We start with a 74-residue minibinder sitting against a phage tail protein from Enterobacteriaceae. Its second and third strands each pair with a target strand, backbone to backbone, while its two helices rest side chains on the neighbouring surface.

Here is the target, possibly one domain of the full protein: MTNYLYTFWLKVTGAAAATSNSFLVALTNGTPSNAANTLFWLRPTFSSTTAASALQVINHGEVINAYSFLSGLFDGNVHQVAVERVVSSDGTMQKSRLYLDGVLKYESSFSAIVAYPAAITLARLGDAEITTTSLSVNGGVYRCRLDDLTLTSKNAFEILSDDINLVNGRYS

And here is the starting binder: MKVKVDKIIEDDQVSVSFMVDEPVSIESLFKYGSVEYDVETDKAEVNLKNISDEDAENIGKGFKEFVKVVLKRV

The two are predicted to dock like this:
């Protein structure tokens, strides 16, 4: 069981159509479809071509309706978005922490560990036009990062602060 | 466009990152497309507009390396 931190540098300016579901990032068993086949995703929903109205985060089987915590992502600027998995000290429970631009925005309650929810066969950035049902997000992904927190003395805040300094405004 | 992959696997630090090296202040990396990695075939596919074959290859390789480390560690 691993404590880890996903870090993404993203810009979202809209979507190809209203009411679209788009994947900024997805790690799934087959084509993204539901939580049971999903290790991780960042899945916005748009109510117009310029307005996001929902963001679903799936993190190791935990489903989080994250829009109210992370709506700052959708202002058209580049942001650091991060998702942390925390395993309890006795190894029986897990939770998530969500960060925007190095600031903690949400922390869930501990719940029972979900064993690896599915065999992961597909990883995707963006919402590919090559699928029959995918809709494109307008924006960019500039950096993807994983840190294994089990082995490091640094906490998530230190890693995210260092990552902001490393990027140093280059995507603005 | 250059893509940088950094992997650190040491006793006190394990991290992997994939990063586009050049700033894109006006256009997005995948404005009408996607980057996909199929774990079973070990193939990356890059469906981006206005991108050279070389840049597509570099993006695909970078994303593949990121994903392989993620799936080993999580």
């Amino acid at each position: 069981m691993t404590n880890y931190l996903y870090t993404f540098w993203l810009k979202v300016t809209g979507a190809a159509a209203a009411t679209s579901n788009s994947f900024l990032v997805a790690l799934t068993n087959g084509t993204p479809s539901n939580a049971a086949n999903t290790l991780f995703w960042l899945r916005p929903t748009f109510s117009s071509t310029t307005a996001a109205s929902a963001l679903q985060v799936i993190n190791h089987g935990e489903v989080i309706n994250a829009y109210s915590f992370l709506s700052g992502l959708f202002d058209g600027n580049v942001h650091q978005v991060a998702v942390e998995r925390v395993v309890s000290s006795d190894g029986t429970m897990q939770k998530s922490r969500l960060y925007l631009d190095g600031v903690l925005k949400y922390e869930s309650s501990f719940s029972a560990i979900v064993a690896y929810p599915a065999a992961i066969t597909l990883a995707r950035l963006g919402d590919a036009e090559i699928t029959t049902t995918s809709l494109s997000v307008n924006g960019g992904v500039y950096r993807c990062r994983l840190d294994d927190l089990t082995l490091t003395s640094k906490n998530a805040f230190e890693i995210l602060s260092d990552d902001i300094n490393l990027v140093n405004g280059r995507y603005s | 466009m250059k893509v940088k992959v950094d992997k650190i696997i040491e006793d006190d630090q394990v991290s992997v990152s994939f990063m586009v090296d050049e700033p894109v202040s006006i256009e997005s990396l995948f404005k009408y497309g996607s980057v996909e990695y199929d774990v079973e075939t070990d193939k990356a596919e890059v469906n981006l507009k206005n991108i050279s074959d070389e840049d597509a290859e570099n993006i695909g390789k970078g994303f593949k390396e990121f994903v392989k480390v993620v799936l080993k560690r999580v």

The binder's second strand follows the target from Tyr142 to Asp148, and its third from Thr121 to Leu125. Every structure and every effect on binding we discuss comes from computation, not experiment. Each variant makes replacements in the best binder so far, which we call the reference.

Let's first take Met19 to Glu. This second-strand methionine lies against the target's Arg143 and Arg170. Carrying the replacement, the modelled complex appears more stable than the reference. The glutamate still rests on Arg143 and forms salt bridges with both arginines, although the binder's Asp21 gives up its bridge to Arg170. An acid probably suits this positive patch better than a neutral side chain does. We keep Glu19.

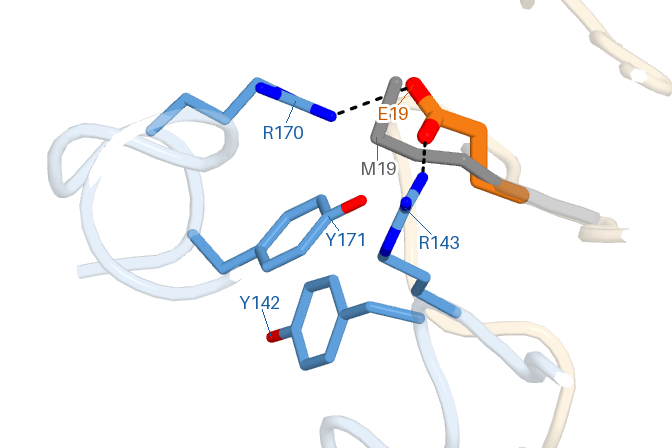
Met19 to Glu beside the target's Arg143 and Arg170, with the old side chain gray, the new one orange and target residues blue. Only one of the repeated predictions is pictured each time, with dashes for its possible hydrogen bonds; the text goes by what most predictions agree on, which may be fewer bonds.

In the second helix, the binder's Leu71 touches the target's Ile120. As for Leu71 to Ile, the binder ends up binding worse in the prediction. The isoleucine still touches Ile120, so the contacts don't explain the loss, though branching close to the backbone is generally less comfortable in a helix. Leucine stays.

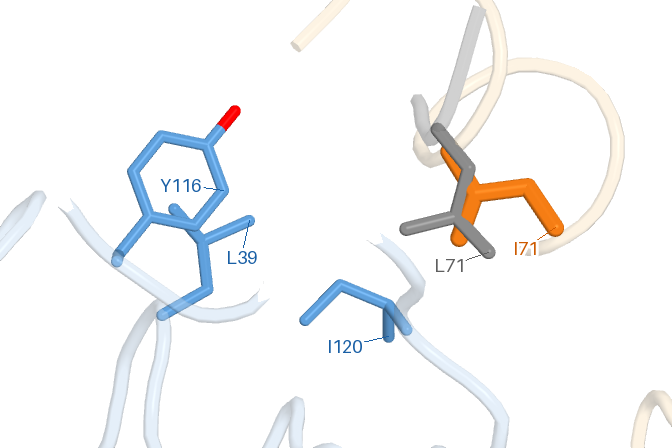
Leu71 to Ile, with the target's Leu39, Tyr116 and Ile120.

Now a pair, Glu36 to Asp and Phe63 to Asp. The third-strand glutamate leans on the target's Leu122 and forms a salt bridge with Arg124, while the phenylalanine, from the second helix, covers target residues Ala123 to Leu125. This variant's predicted affinity probably sinks far below the reference. The model finds no convincing placement for the binder, so we have no new contacts to read. Burying a charge where a ring sat is a plausible cause, but we cannot separate the replacements, and we keep neither.

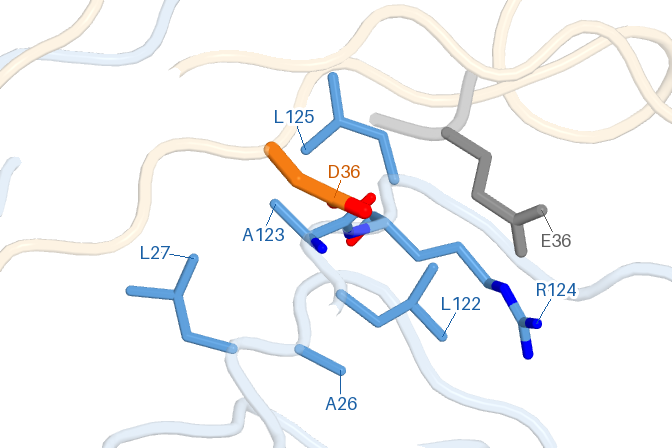
Glu36 to Asp, with the variant laid onto the reference pose near the target's Leu122 and Arg124.

Next come Asp12 to Glu and Val35 to Pro. Both original residues make backbone hydrogen bonds, the loop aspartate with the target's Thr152 and the third-strand valine with its Leu125. Carrying these replacements, the computed complex appears far less stable than the reference. The binder shifts, and both new residues only graze the target. Proline has no amide hydrogen to offer a partner strand, which may account for much of the damage. The reference stands.

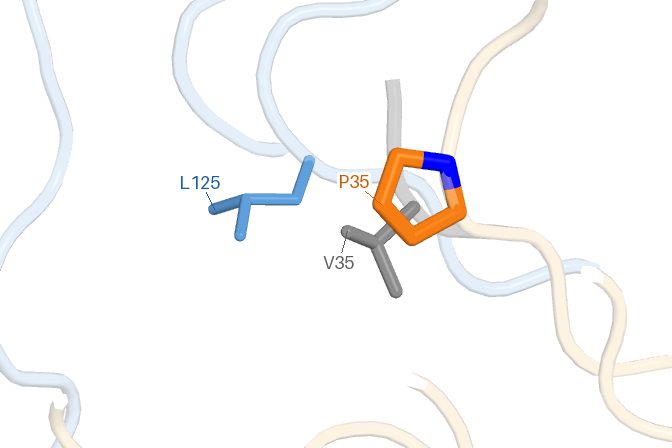
Val35 to Pro beside the target's Leu125.

We can also pair Leu29 to Ile with Val35 to Glu. The first-helix leucine just brushes the target's Ala16, and the valine, remember, pairs with its Leu125. With these two, the binder is predicted to end up binding far worse. Neither new residue holds a steady contact, the pose moves, and the binder's Tyr37 loses its backbone bond to the target's Ala123. Perhaps a charge beside the hydrophobic Leu125 unsettles the third strand, though the isoleucine could contribute. We set both aside.

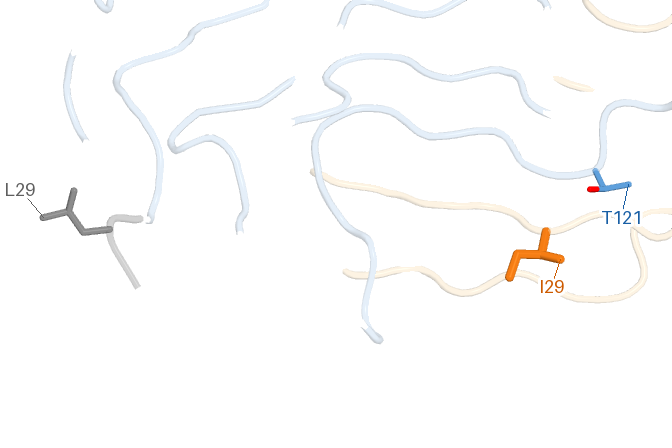
Leu29 to Ile, with the reference binder laid onto the variant's pose and the target's Thr121 drawn.

Consider Val24 to Leu with Glu36 to Val. The loop valine bonds through its backbone to the target's Val141, and the glutamate meets the target's Leu122 and bridges to Arg124. This variant's computed affinity probably rises far above the reference. The leucine preserves the backbone bond, while the new valine loses the salt bridge and only skims target residues Leu122 to Arg124. Elsewhere, the binder's Ile26 settles on the target's Gly140, and its Arg73 gains a backbone hydrogen bond to the target's Thr2. Valine's liking for strands may help, or leucine may seat the loop better. Both go forward.

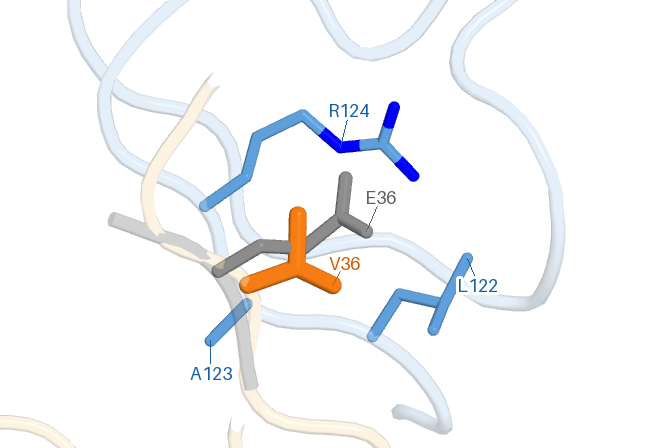
Glu36 to Val against the target's Leu122, Ala123 and Arg124.

Back in the second helix, we try Phe66 to Asp. The ring lies on the target's Cys144 and Arg145. With aspartate there, the predicted complex appears far less stable than the reference, and no reliable binding arrangement emerges. This is a single replacement, so we can assign the effect. The likely reason is that a small charged group cannot fill the ring's space and is costly to shield from water. Phenylalanine stays.

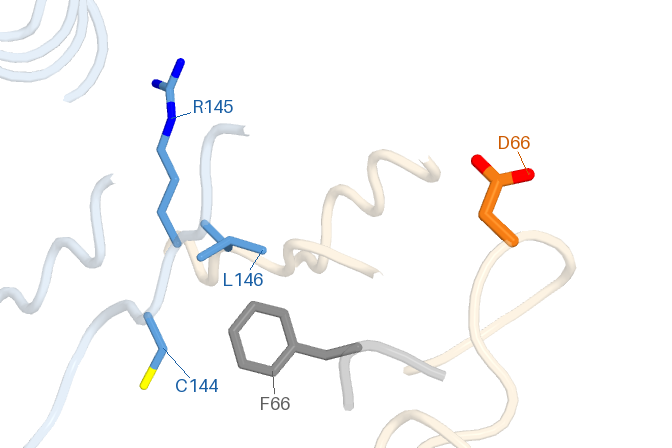
Phe66 to Asp, with the variant laid onto the reference pose beside the target's Cys144, Arg145 and Leu146.

On the second strand, the binder's Val16 pairs with the target's Leu146, and its Val20 both pairs with and rests on the target's Tyr142. As for Val16 to Leu with Val20 to Ala, the modelled binder ends up binding far worse. The leucine now bonds to the target's Cys144, and the alanine has no lasting contact. That suggests the strand has slipped along its partner, possibly because both new residues favor strands less than valine does. We retain the valines.

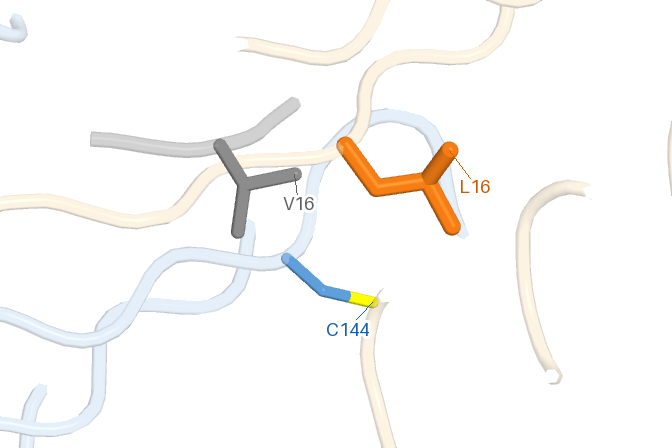
Val16 to Leu near the target's Cys144, with the reference binder laid onto the variant's pose.

Nearby, take Asp12 to Ser and Ser15 to Glu. In the current reference the aspartate lightly touches the target's Leu151 and Thr152, while the second-strand serine hydrogen-bonds to its Arg145 and Asp147. This variant's expected affinity probably drops far below the reference. The binder's Ser12 makes no steady contact. Its Glu15 pairs with the backbone of the target's Leu146 and presses against Asp148, so repulsion between acids is a reasonable suspect. Neither replacement is kept.

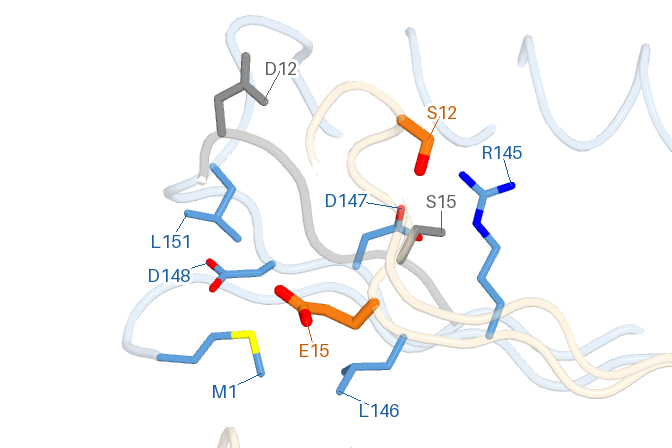
Ser15 to Glu and Asp12 to Ser, with target residues Arg145 to Asp148 and Leu151.

Val16 to Leu now returns alongside Val36 to Ser. The first valine pairs with the target's Leu146, and the second skims its Leu122, Ala123 and Arg124. Carrying both replacements, the modelled complex appears less stable than the reference. This time the leucine holds the original pairing, so it does not by itself force the strand to slip. The serine rests on Arg124, but the binder's Ile26 and Arg73 lose their contacts with the target's Gly140 and Thr2. Weaker strand preference at either position may be the cost, and the reference is unchanged.

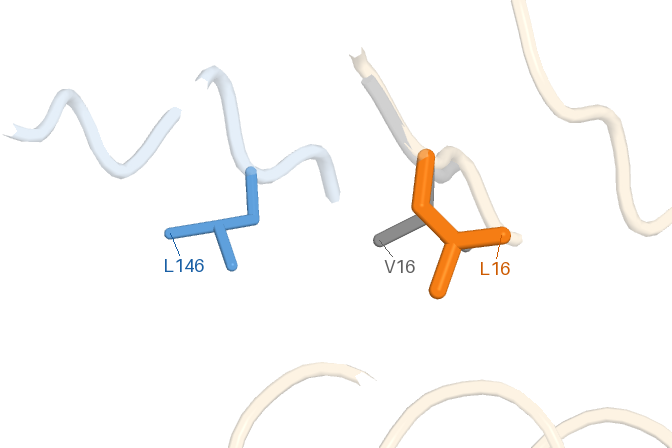
Val16 to Leu beside the target's Leu146.

What about Ser15 to Ala with Glu19 to Phe? The serine bonds to the target's Arg145 and Asp147, and the glutamate bridges its Arg143 and Arg170 while hydrogen-bonding to Tyr171. Here the binder is predicted to end up binding far worse. The alanine lies on Arg145 and the ring on Arg170 and Tyr171, but those polar bonds are gone. The pose shifts, and the binder's Val14 and Val16 take new backbone partners, the target's Leu146 and Cys144. The polar side chains may help hold the strand in register, and we keep them.

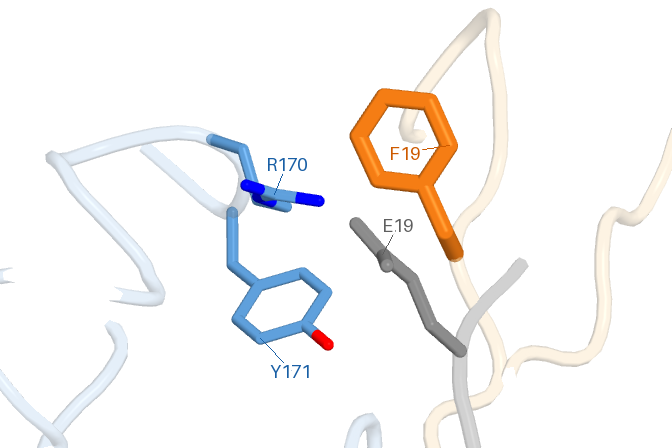
Glu19 to Phe near the target's Arg170 and Tyr171, with the reference binder laid onto the variant's pose.

Another variant combines Glu19 to Pro with Phe30 to Leu. The glutamate has the partners we just met, and the first-helix phenylalanine touches the target's Phe23, Leu24, Gly126 and Leu135. The modelled affinity probably falls far below the reference. The binder moves, leaving neither new residue in steady contact. Proline removes the salt bridges and fits poorly within a strand, which makes it the likelier cause, though it is not tested alone. We drop both.

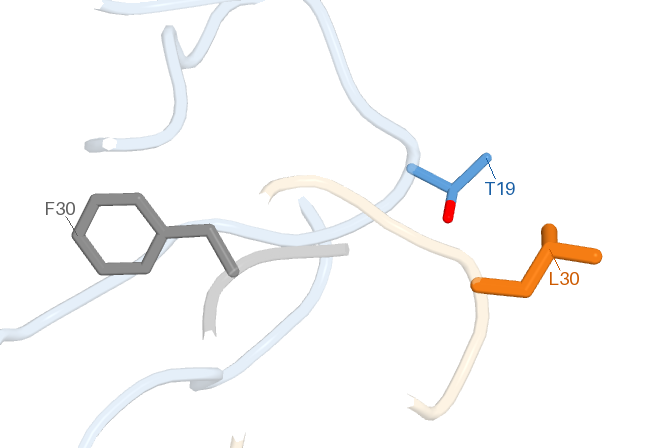
Phe30 to Leu, with the reference binder laid onto the variant's pose and the target's Thr19 drawn.

Now take Phe30 to Ala with Ser34 to Gly. The ring sits on that same patch, and the loop serine also touches the target's Gly126. Carrying this pair, the computed complex appears more stable than the reference. The alanine only grazes the target's Ser22, Asp127 and Ser136, and the glycine its Leu125. But the binder's Glu27 now meets the target's Asn138 and hydrogen-bonds to the backbone of Gly139. Less bulk, a more flexible loop, or both may let the first helix settle better. We carry both forward.

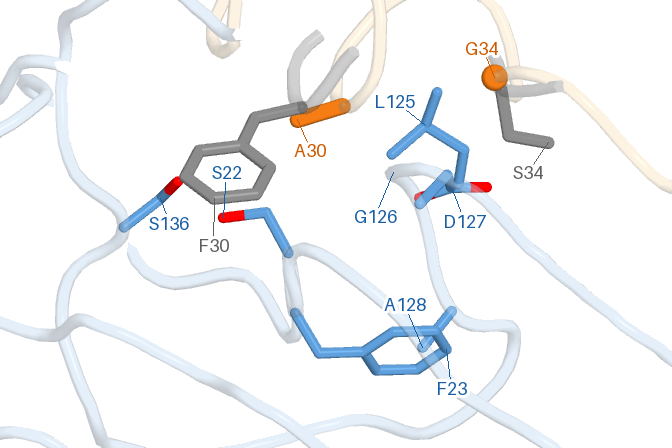
Phe30 to Ala and Ser34 to Gly among the target's Ser22, Leu125, Gly126, Asp127 and Ser136.

The binder's Leu29 now rests on the target's Leu125, and its terminal Val74 nestles among the target's Tyr4, Leu39 and Leu146. As for Leu29 to Arg with Val74 to Ala, the binder ends up binding worse in the model. The arginine merely brushes the target's Ala16, Ser134 and Leu135, and the alanine its Met1, Leu39 and Tyr116. Lost hydrophobic packing at either site probably outweighs a new backbone bond between the binder's Gly33 and the target's Asp127. The reference holds.

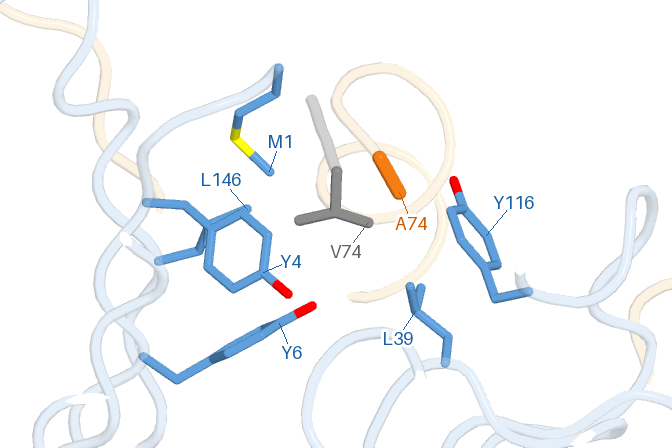
Val74 to Ala, with the target's Met1, Tyr4, Leu39, Tyr116 and Leu146.

Then we have Glu19 to Tyr with Glu40 to Thr. The first glutamate engages the target's Arg143, Arg170 and Tyr171, and the second, in a loop, touches its Thr121. This variant's predicted affinity probably sinks far below the reference. The threonine still touches Thr121, whereas the tyrosine lies on Arg143 without any salt bridge. The replacements come together, but lost charge pairing fits everything we have seen at binder position 19. Neither is kept.

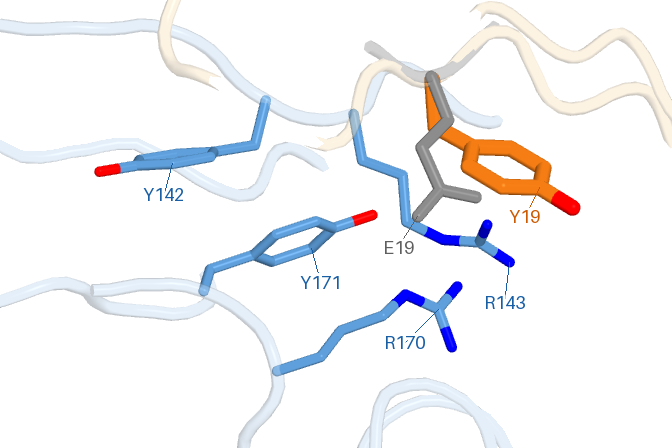
Glu19 to Tyr beside the target's Tyr142, Arg143, Arg170 and Tyr171.

The best design of the series therefore carries Met19 to Glu, Val24 to Leu, Phe30 to Ala, Ser34 to Gly and Glu36 to Val. Its interface is confidently modelled, and it is predicted to bind far better than the start.

Here is its sequence: MKVKVDKIIEDDQVSVSFEVDEPLSIESLAKYGGVVYDVETDKAEVNLKNISDEDAENIGKGFKEFVKVVLKRV

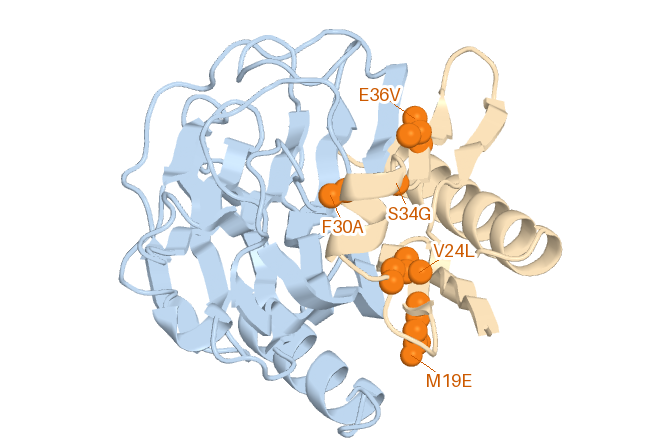
The whole final complex, with the target pale blue, the binder pale orange and the side chains that differ from the start as orange spheres.

So what does this target want? The predictions favor two binder strands held in register along its own, with valines at binder positions 16, 20, 35 and 36. They favor an acid at position 19, facing the target's Arg143 and Arg170, and a small hydrogen-bonding side chain at 15, facing its Arg145 and Asp147. Around those strands they favor hydrophobic packing from the binder's Phe66 and Leu71, each tested alone, and from Leu29, Phe63 and Val74, tested only in pairs. Leucine at binder position 24 does well together with valine at 36, as do small residues at 30 and 34 together.

What the predictions suggest avoiding is proline in the pairing strands, charge in place of the binder's hydrophobic contacts, an acid near the target's Asp148, and trading Glu19 for a neutral side chain.